# Mutating a minibinder against Holliday junction resolvase

Our target was a bacterial Holliday junction resolvase.

Target sequence: MVRAFTVPGEPKGKGRPRFNPMNPAAHPRTPEATLVYENLIGWEYRRQCKGGFPEKVPVRMQIKAYYTIPASASKKRKQMMANGEERPTKKPDIDNVVKVYADALNHLAYHDDSQVVSITCEKYYSEEPRVEVILSDTEEEL

Starting binder: SIYELAEAIFNALPKIVGPDDAFAILGLAAYQLYNSGTKDEKKFAADFSNNLVKVMDEYYEKNQ

Predicted complex (target, then binder):
Amino acid sequence: MVRAFTVPGEPKGKGRPRFNPMNPAAHPRTPEATLVYENLIGWEYRRQCKGGFPEKVPVRMQIKAYYTIPASASKKRKQMMANGEERPTKKPDIDNVVKVYADALNHLAYHDDSQVVSITCEKYYSEEPRVEVILSDTEEEL
Amino acid sequence: SIYELAEAIFNALPKIVGPDDAFAILGLAAYQLYNSGTKDEKKFAADFSNNLVKVMDEYYEKNQ
Repeated sequence: MVRAFTVPGEPKGKGRPRFNPMNPAAHPRTPEATLVYENLIGWEYRRQCKGGFPEKVPVRMQIKAYYTIPASASKKRKQMMANGEERPTKKPDIDNVVKVYADALNHLAYHDDSQVVSITCEKYYSEEPRVEVILSDTEEEL
Repeated sequence: SIYELAEAIFNALPKIVGPDDAFAILGLAAYQLYNSGTKDEKKFAADFSNNLVKVMDEYYEKNQ
């Protein structure tokens, strides 16, 4: 079983939970920007994929994050960015991208994120910023 | 009101494009407004986004 979907826009990462220092009894909160982005991931998954993987099934996740090519870059540099010769070395960091996607798909693509046994994530530049995600329950290379 | 507009869109849009696409279109619009909006527009977009998730969950529970 293979499920694939794309989230439009600049890749975002999981933000750190926020504590209210003026009210330490308040529950820690996911940053508002992260919550809105996680909602978008969920809507795009549901729109592009049908159902999810059964409970206890091992799931493999492949992520390709496509970052915005800076408008200020030279024409030559833009071509190197678009063709993959220059890779992004800017935020969000890969680990934060992985975390926001794994969390957003929990209880949606799979019952528990402990089912995810393999994750790959790569950064690229593109004229169309986006995040491409492939989920599978096979050991075959995607 | 914003709720009246959302209800009108929710009732019409799913009949045109289907519910999955309707939720995604509305969700993307809210996300874009959050990123580019003023302080008040960001607050609205985040509230709309979270309320839209609740509406979607209720829709699929009733239509399963």

Every structure and effect described here came from computational prediction, not from measurement.

## 1. Val53→Leu

We begin in the binder's third helix with Val53→Leu, which ranked lower than the starting design. Valine had rested against the target's Asn39 and Trp43, whereas the mutant could not be placed reliably. Leucine is just as oily but reaches farther, so perhaps there was no room for it. Valine stayed.

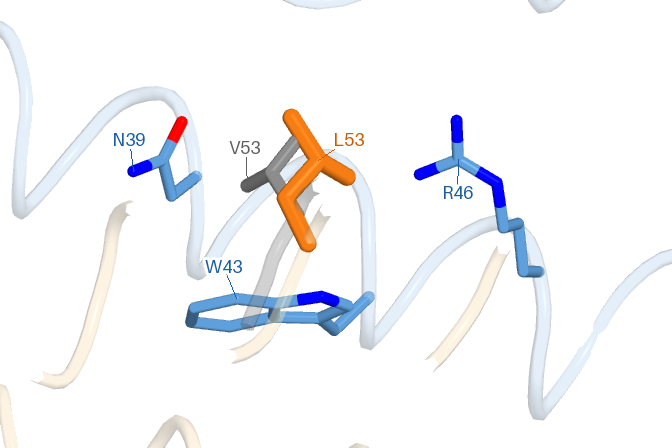
Binder Val53→Leu, with the old side chain in gray, the new one in orange and target Asn39, Trp43 and Arg46 in blue. These views use one predicted model apiece and draw its polar contacts as dashes; some don't hold up in repeat predictions, and the text doesn't count them.

## 2. Asp21→Gln

With Asp21→Gln, in the second helix, predicted binding was essentially unchanged. Both side chains lay against the target's Arg47, which suggests that the negative charge had contributed little there. The mutation was not kept.

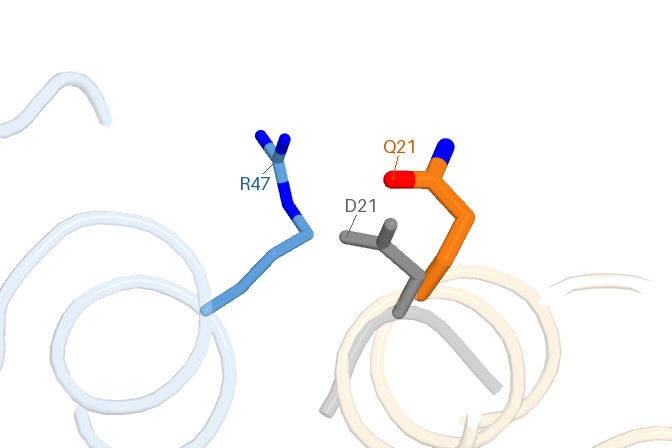
Binder Asp21→Gln beside target Arg47.

## 3. Tyr34→Asp

Farther along that helix came Tyr34→Asp, and predicted affinity rose. Tyrosine had covered the target's Glu32, Ala33 and Val36, hydrogen bonding to Glu32 and the backbone of Ala33. Aspartate kept only the packing against Ala33 and Val36.

Why would a smaller residue do better? Possibly it let its neighbors settle differently. Binder Phe23 now met target Trp43, while binder Tyr31 and Asn35 gained hydrogen bonds to the target's Glu10 backbone and Lys12, respectively, although binder Met56 lost touch with Trp43. This mutant became the best design so far.

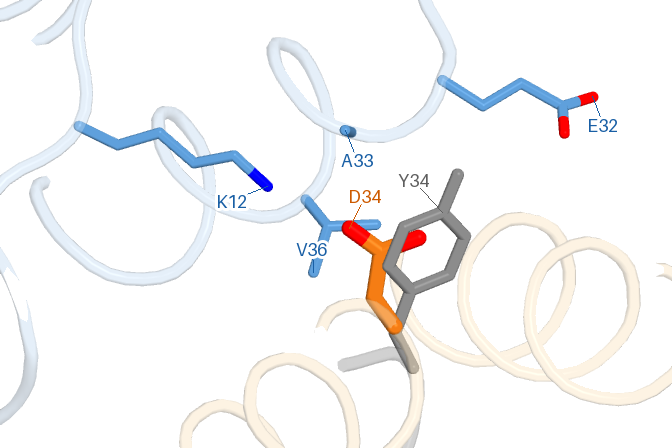
Binder Tyr34→Asp with target Lys12, Glu32, Ala33 and Val36.

## 4. Ala24→Leu

The predicted effect of Ala24→Leu was strongly negative. In the second helix, alanine's methyl group had been tucked against the target's Trp43 and Arg47. With leucine, no convincing complex emerged, plausibly because the larger side chain held the surfaces apart.

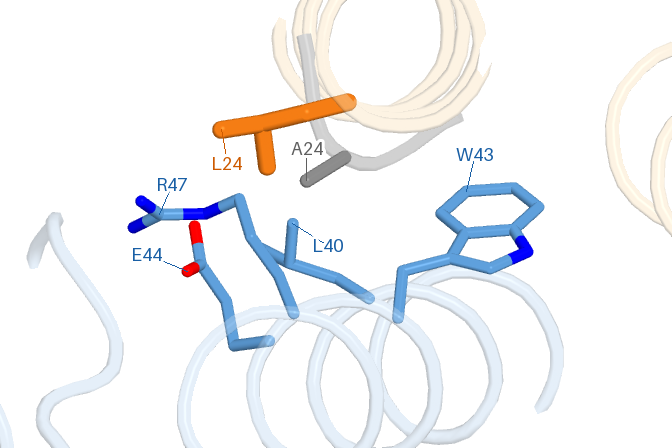
Binder Ala24→Leu among target Leu40, Trp43, Glu44 and Arg47.

## 5. Ala24→Ile

At the same position, Ala24→Ile ranked far lower than the best design so far. Alanine's fit against target Trp43 and Arg47 again gave way to an uncertain placement. Two differently branched residues with the same result point toward a limit on size, and alanine remained.

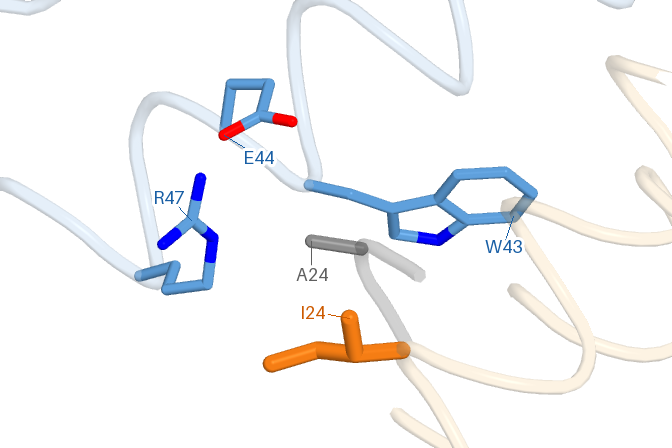
Binder Ala24→Ile with target Trp43, Glu44 and Arg47.

## 6. Met56→Ile

Back in the third helix, Met56→Ile sharply reduced predicted binding. Methionine had leaned on the target's Arg46, and the mutant had no dependable pose. Isoleucine branches close to the backbone and may have fitted poorly where a flexible chain had been, but there were no contacts to confirm that.

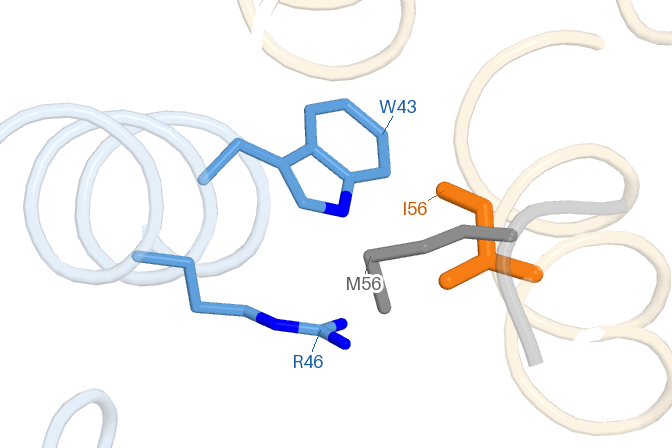
Binder Met56→Ile near target Trp43 and Arg46.

## 7. Asp34→Tyr and Val53→Pro

This mutant combined Asp34→Tyr with Val53→Pro, and predicted affinity fell steeply. Aspartate had touched target Ala33 and Val36, and valine had touched target Asn39 and Trp43; neither replacement could be located with confidence. Proline lacks the backbone hydrogen that a helix relies on, which makes it the likelier culprit, although it was not tested alone.

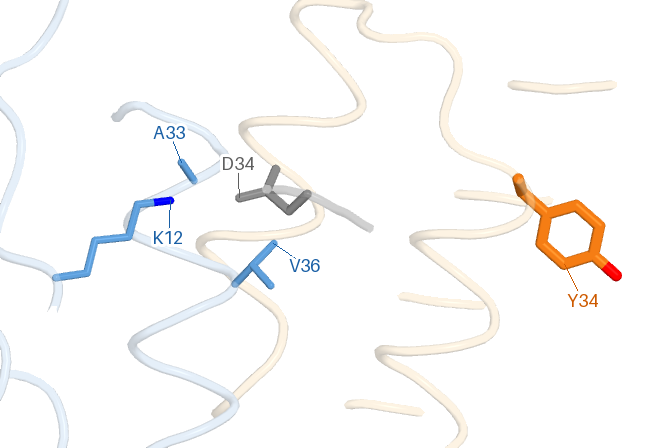
Binder Asp34→Tyr, with the mutant laid onto the earlier design's pose, beside target Lys12, Ala33 and Val36.

## 8. Tyr60→Arg

Tyr60→Arg, late in the third helix, was expected to hurt a great deal. The tyrosine had lain against the target's Arg46, and without it the binder's position became uncertain. An aromatic ring is a good partner for arginine, whereas a second arginine may have been repelled. The best design so far still carried only Tyr34→Asp.

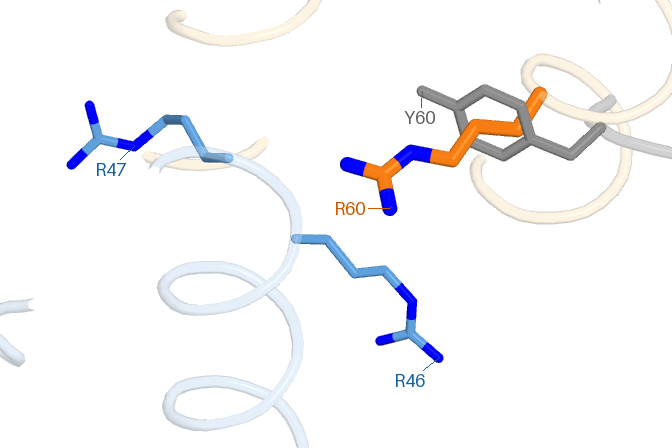
Binder Tyr60→Arg near target Arg46 and Arg47.

## 9. Gly27→Phe

In the middle of the second helix, Gly27→Phe greatly improved predicted binding. Glycine had only grazed the target's Leu40 and Trp43. Phenylalanine pressed against both and against Asn39, apparently filling an empty space with a broad hydrophobic ring.

The surroundings shifted too. Binder Met56 and Tyr60 picked up contact with target Trp43, and binder Asp57 formed a salt bridge with target Arg46. Meanwhile, binder Asp20, Asp21 and Ala46 let go of target Arg46, Arg47 and Glu32, respectively. Phe27 was carried forward.

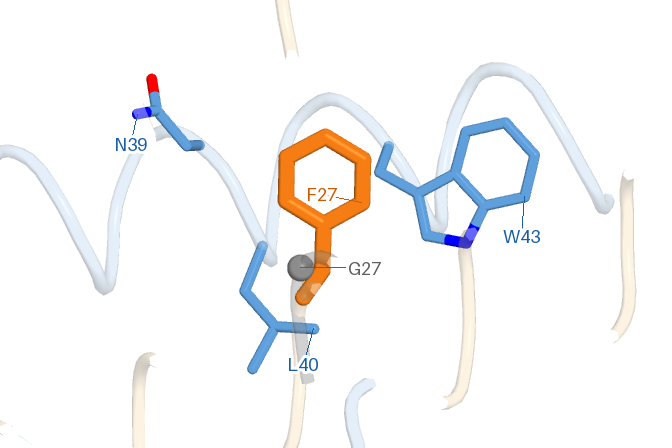
Binder Gly27→Phe with target Asn39, Leu40 and Trp43.

## 10. Asp20→Leu and Phe27→Met

Together, Asp20→Leu and Phe27→Met ranked much lower. Their partners hardly explain it: position 20 still met target Trp43, and position 27 still met target Asn39, Leu40 and Trp43. Elsewhere, binder Met56 lost target Arg46. Methionine may have filled the space less well than a rigid ring, or the loss of aspartate's charge may have mattered. Neither mutation was kept.

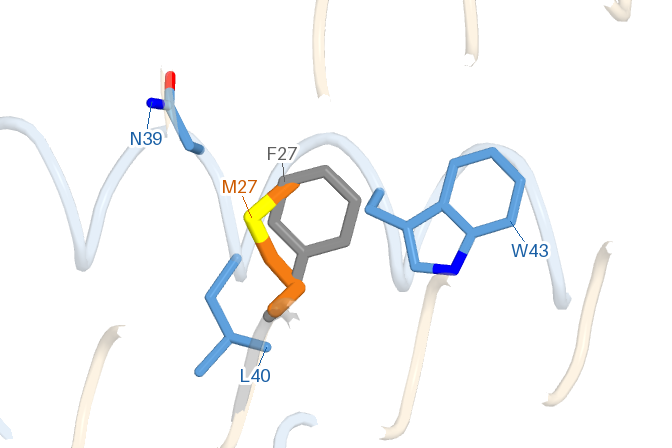
Binder Phe27→Met with target Asn39, Leu40 and Trp43.

## 11. Ala24→Ser and Asn50→Gln

For Ala24→Ser with Asn50→Gln, the predicted effect was positive. Where alanine had simply touched target Arg47, serine hydrogen bonded to both Trp43 and Arg47. In the third helix, glutamine preserved asparagine's hydrogen bond to target Asn39.

Serine adds a hydroxyl with little bulk, which fits the size limit suggested by leucine and isoleucine. Still, we cannot divide the credit between two simultaneous mutations. Both entered the best design so far.

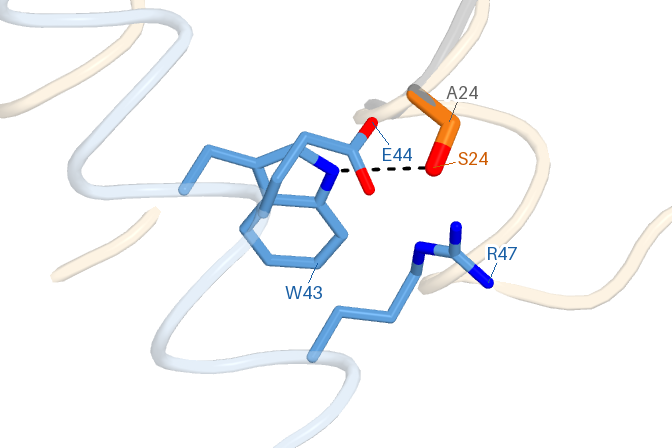
Binder Ala24→Ser beside target Trp43, Glu44 and Arg47.

## 12. Ile16→Lys and Asp34→Tyr

Pairing Ile16→Lys with Asp34→Tyr made predicted affinity fall sharply, and no trustworthy pose remained. By now, binder Asp34 had a salt bridge to target Lys12 as well as contact with Val36, and tyrosine could not supply that charge. Ile16, in the binder's first helix, had no consistent target contact, so any harm from lysine may have come through the binder's own fold. The pair was dropped.

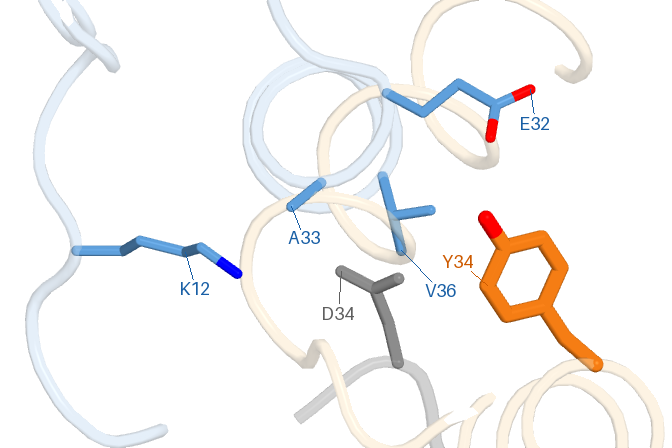
Binder Asp34→Tyr, with the mutant overlaid on the earlier design's pose, near target Lys12, Glu32, Ala33 and Val36.

## 13. Phe27→Tyr and Ala30→Lys

Phe27→Tyr and Ala30→Lys, one helical turn apart, were expected to hurt badly. Phenylalanine had nestled among target Asn39, Leu40 and Trp43, while alanine had just brushed target Val36. The mutant found no clear seat. Burying either a hydroxyl or a long charged chain against this largely nonpolar surface could have been costly.

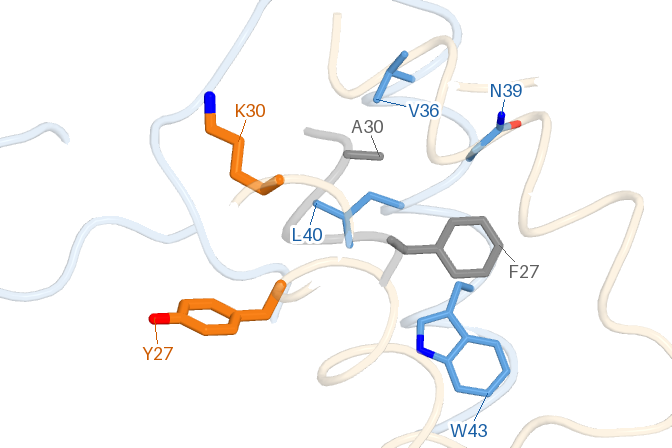
Binder Phe27→Tyr and Ala30→Lys, laid onto the earlier design's pose, with target Val36, Asn39, Leu40 and Trp43.

## 14. Met56→Pro

Met56→Pro left predicted binding about the same. Proline retained methionine's contact with target Trp43 but not Arg46, and binder Tyr60 slipped off Trp43. You might have expected worse from proline in a helix, especially after isoleucine's result here in an earlier background. The contacts do not explain this tolerance. Methionine stayed.

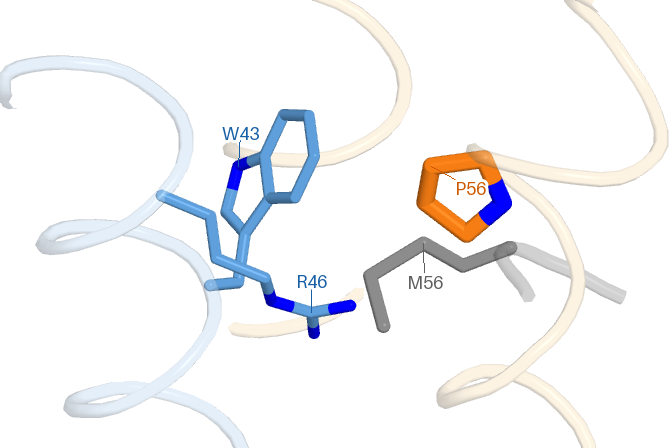
Binder Met56→Pro near target Trp43 and Arg46.

## 15. Pro14→Arg and Asp34→Tyr

The mutant with Pro14→Arg and Asp34→Tyr ranked higher and became the best design so far. Position 14, in the first helix, made no lasting target contact with either residue. Tyrosine gave up the salt bridge to target Lys12, kept Val36, and added packing against Glu32 and Ala33 plus a hydrogen bond to the Ala33 backbone. Binder Tyr31 lost contact with target Gly9.

Remember that removing this tyrosine had been favorable earlier, and that its return had twice accompanied large losses. Its value may have depended on the surrounding sequence, or Arg14 may have helped indirectly; this pair cannot tell us which.

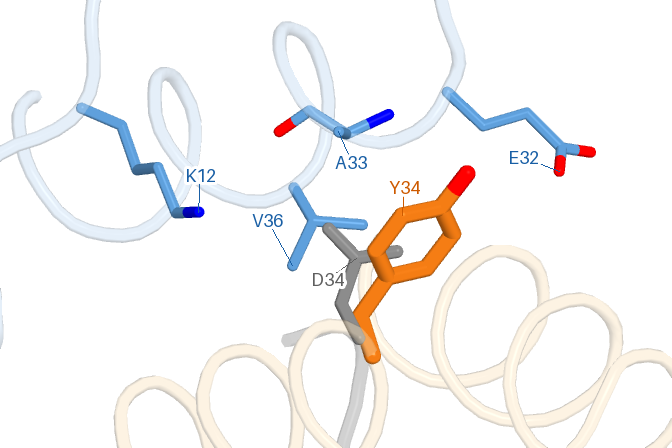
Binder Asp34→Tyr with target Lys12, Glu32, Ala33 and Val36.

## 16. Tyr31→Arg and Gln50→Leu

With Tyr31→Arg and Gln50→Leu, predicted binding was greatly reduced. Arginine kept tyrosine's hydrogen bond to the target's Glu10 backbone and its contacts with Lys12, Val36 and Tyr37, but it lost Leu40 and brought a positive charge close to Lys12. Leucine could not make glutamine's hydrogen bond and scarcely reached target Asn39. Binder Ser24 also lost a hydrogen bond to target Glu44. Any of these could have contributed, and both mutations were discarded.

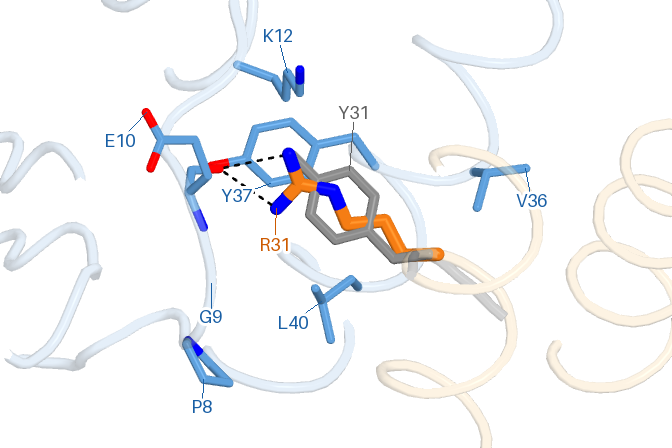
Binder Tyr31→Arg among target Pro8, Gly9, Glu10, Lys12, Val36, Tyr37 and Leu40.

## 17. Ser24→Gly and Ser49→Asp

Ser24→Gly with Ser49→Asp had a strongly negative predicted effect. Binder Ser24 had hydrogen bonded to target Trp43, Glu44 and Arg47. Ser49, in the binder's third helix, had touched target Val36 and hydrogen bonded to Asn39. The mutant gave no reliable complex, so we can only infer the cause: glycine removed a hydroxyl and may have loosened the helix, while aspartate may have buried an unpaired charge. Both serines stayed.

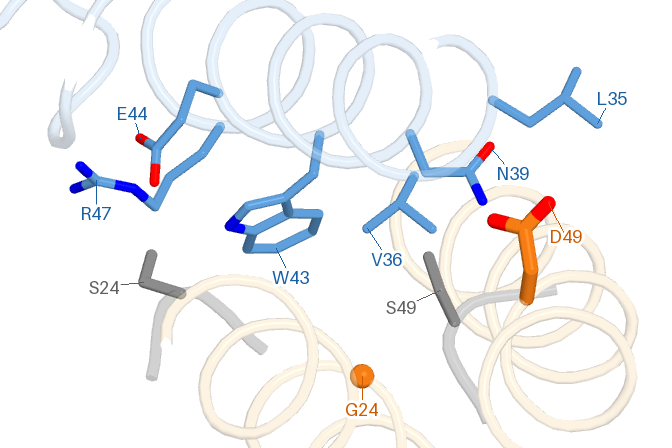
Binder Ser24→Gly and Ser49→Asp, laid onto the earlier design's pose, with target Leu35, Val36, Asn39, Trp43, Glu44 and Arg47.

## What this target wants from a binder

The best design overall was mutant 15, which ranked far higher than the start and had a confidently predicted interface. It carried Pro14→Arg, Ala24→Ser, Gly27→Phe and Asn50→Gln, with position 34 back at its original tyrosine.

Final binder: SIYELAEAIFNALRKIVGPDDAFSILFLAAYQLYNSGTKDEKKFAADFSQNLVKVMDEYYEKNQ

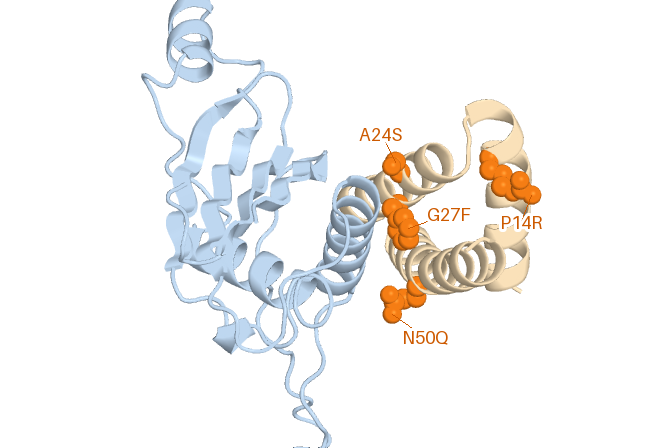
The final complex, with the target in pale blue, the binder in pale orange and side chains that differ from the start as orange spheres.

So what should we take away? The predictions favored covering the target helix from Glu32 to Arg47 with the binder's second and third helices. The clearest gain came from phenylalanine at binder position 27, against target Asn39, Leu40 and Trp43. Binder Asp20, Phe23, Met56 and Tyr60 also surrounded that tryptophan, while binder Leu28 and Tyr31 extended the packing from Leu40 to the target's neighboring loop.

Around this center, the predictions favored a design with well-matched polar groups: small serines at binder positions 24 and 49, an amide at 50 for target Asn39, and aspartate at 57 for target Arg46. They preferred valine to leucine at binder position 53, while either tyrosine or aspartate could serve at 34, depending on the rest of the sequence.

They argued against bulky residues at binder position 24, isoleucine at 56 and arginine at 60. With less certainty, because those mutations came in pairs, they also disfavored replacing Phe27, putting proline at 53, or adding charge at 16, 30, 31 or 49.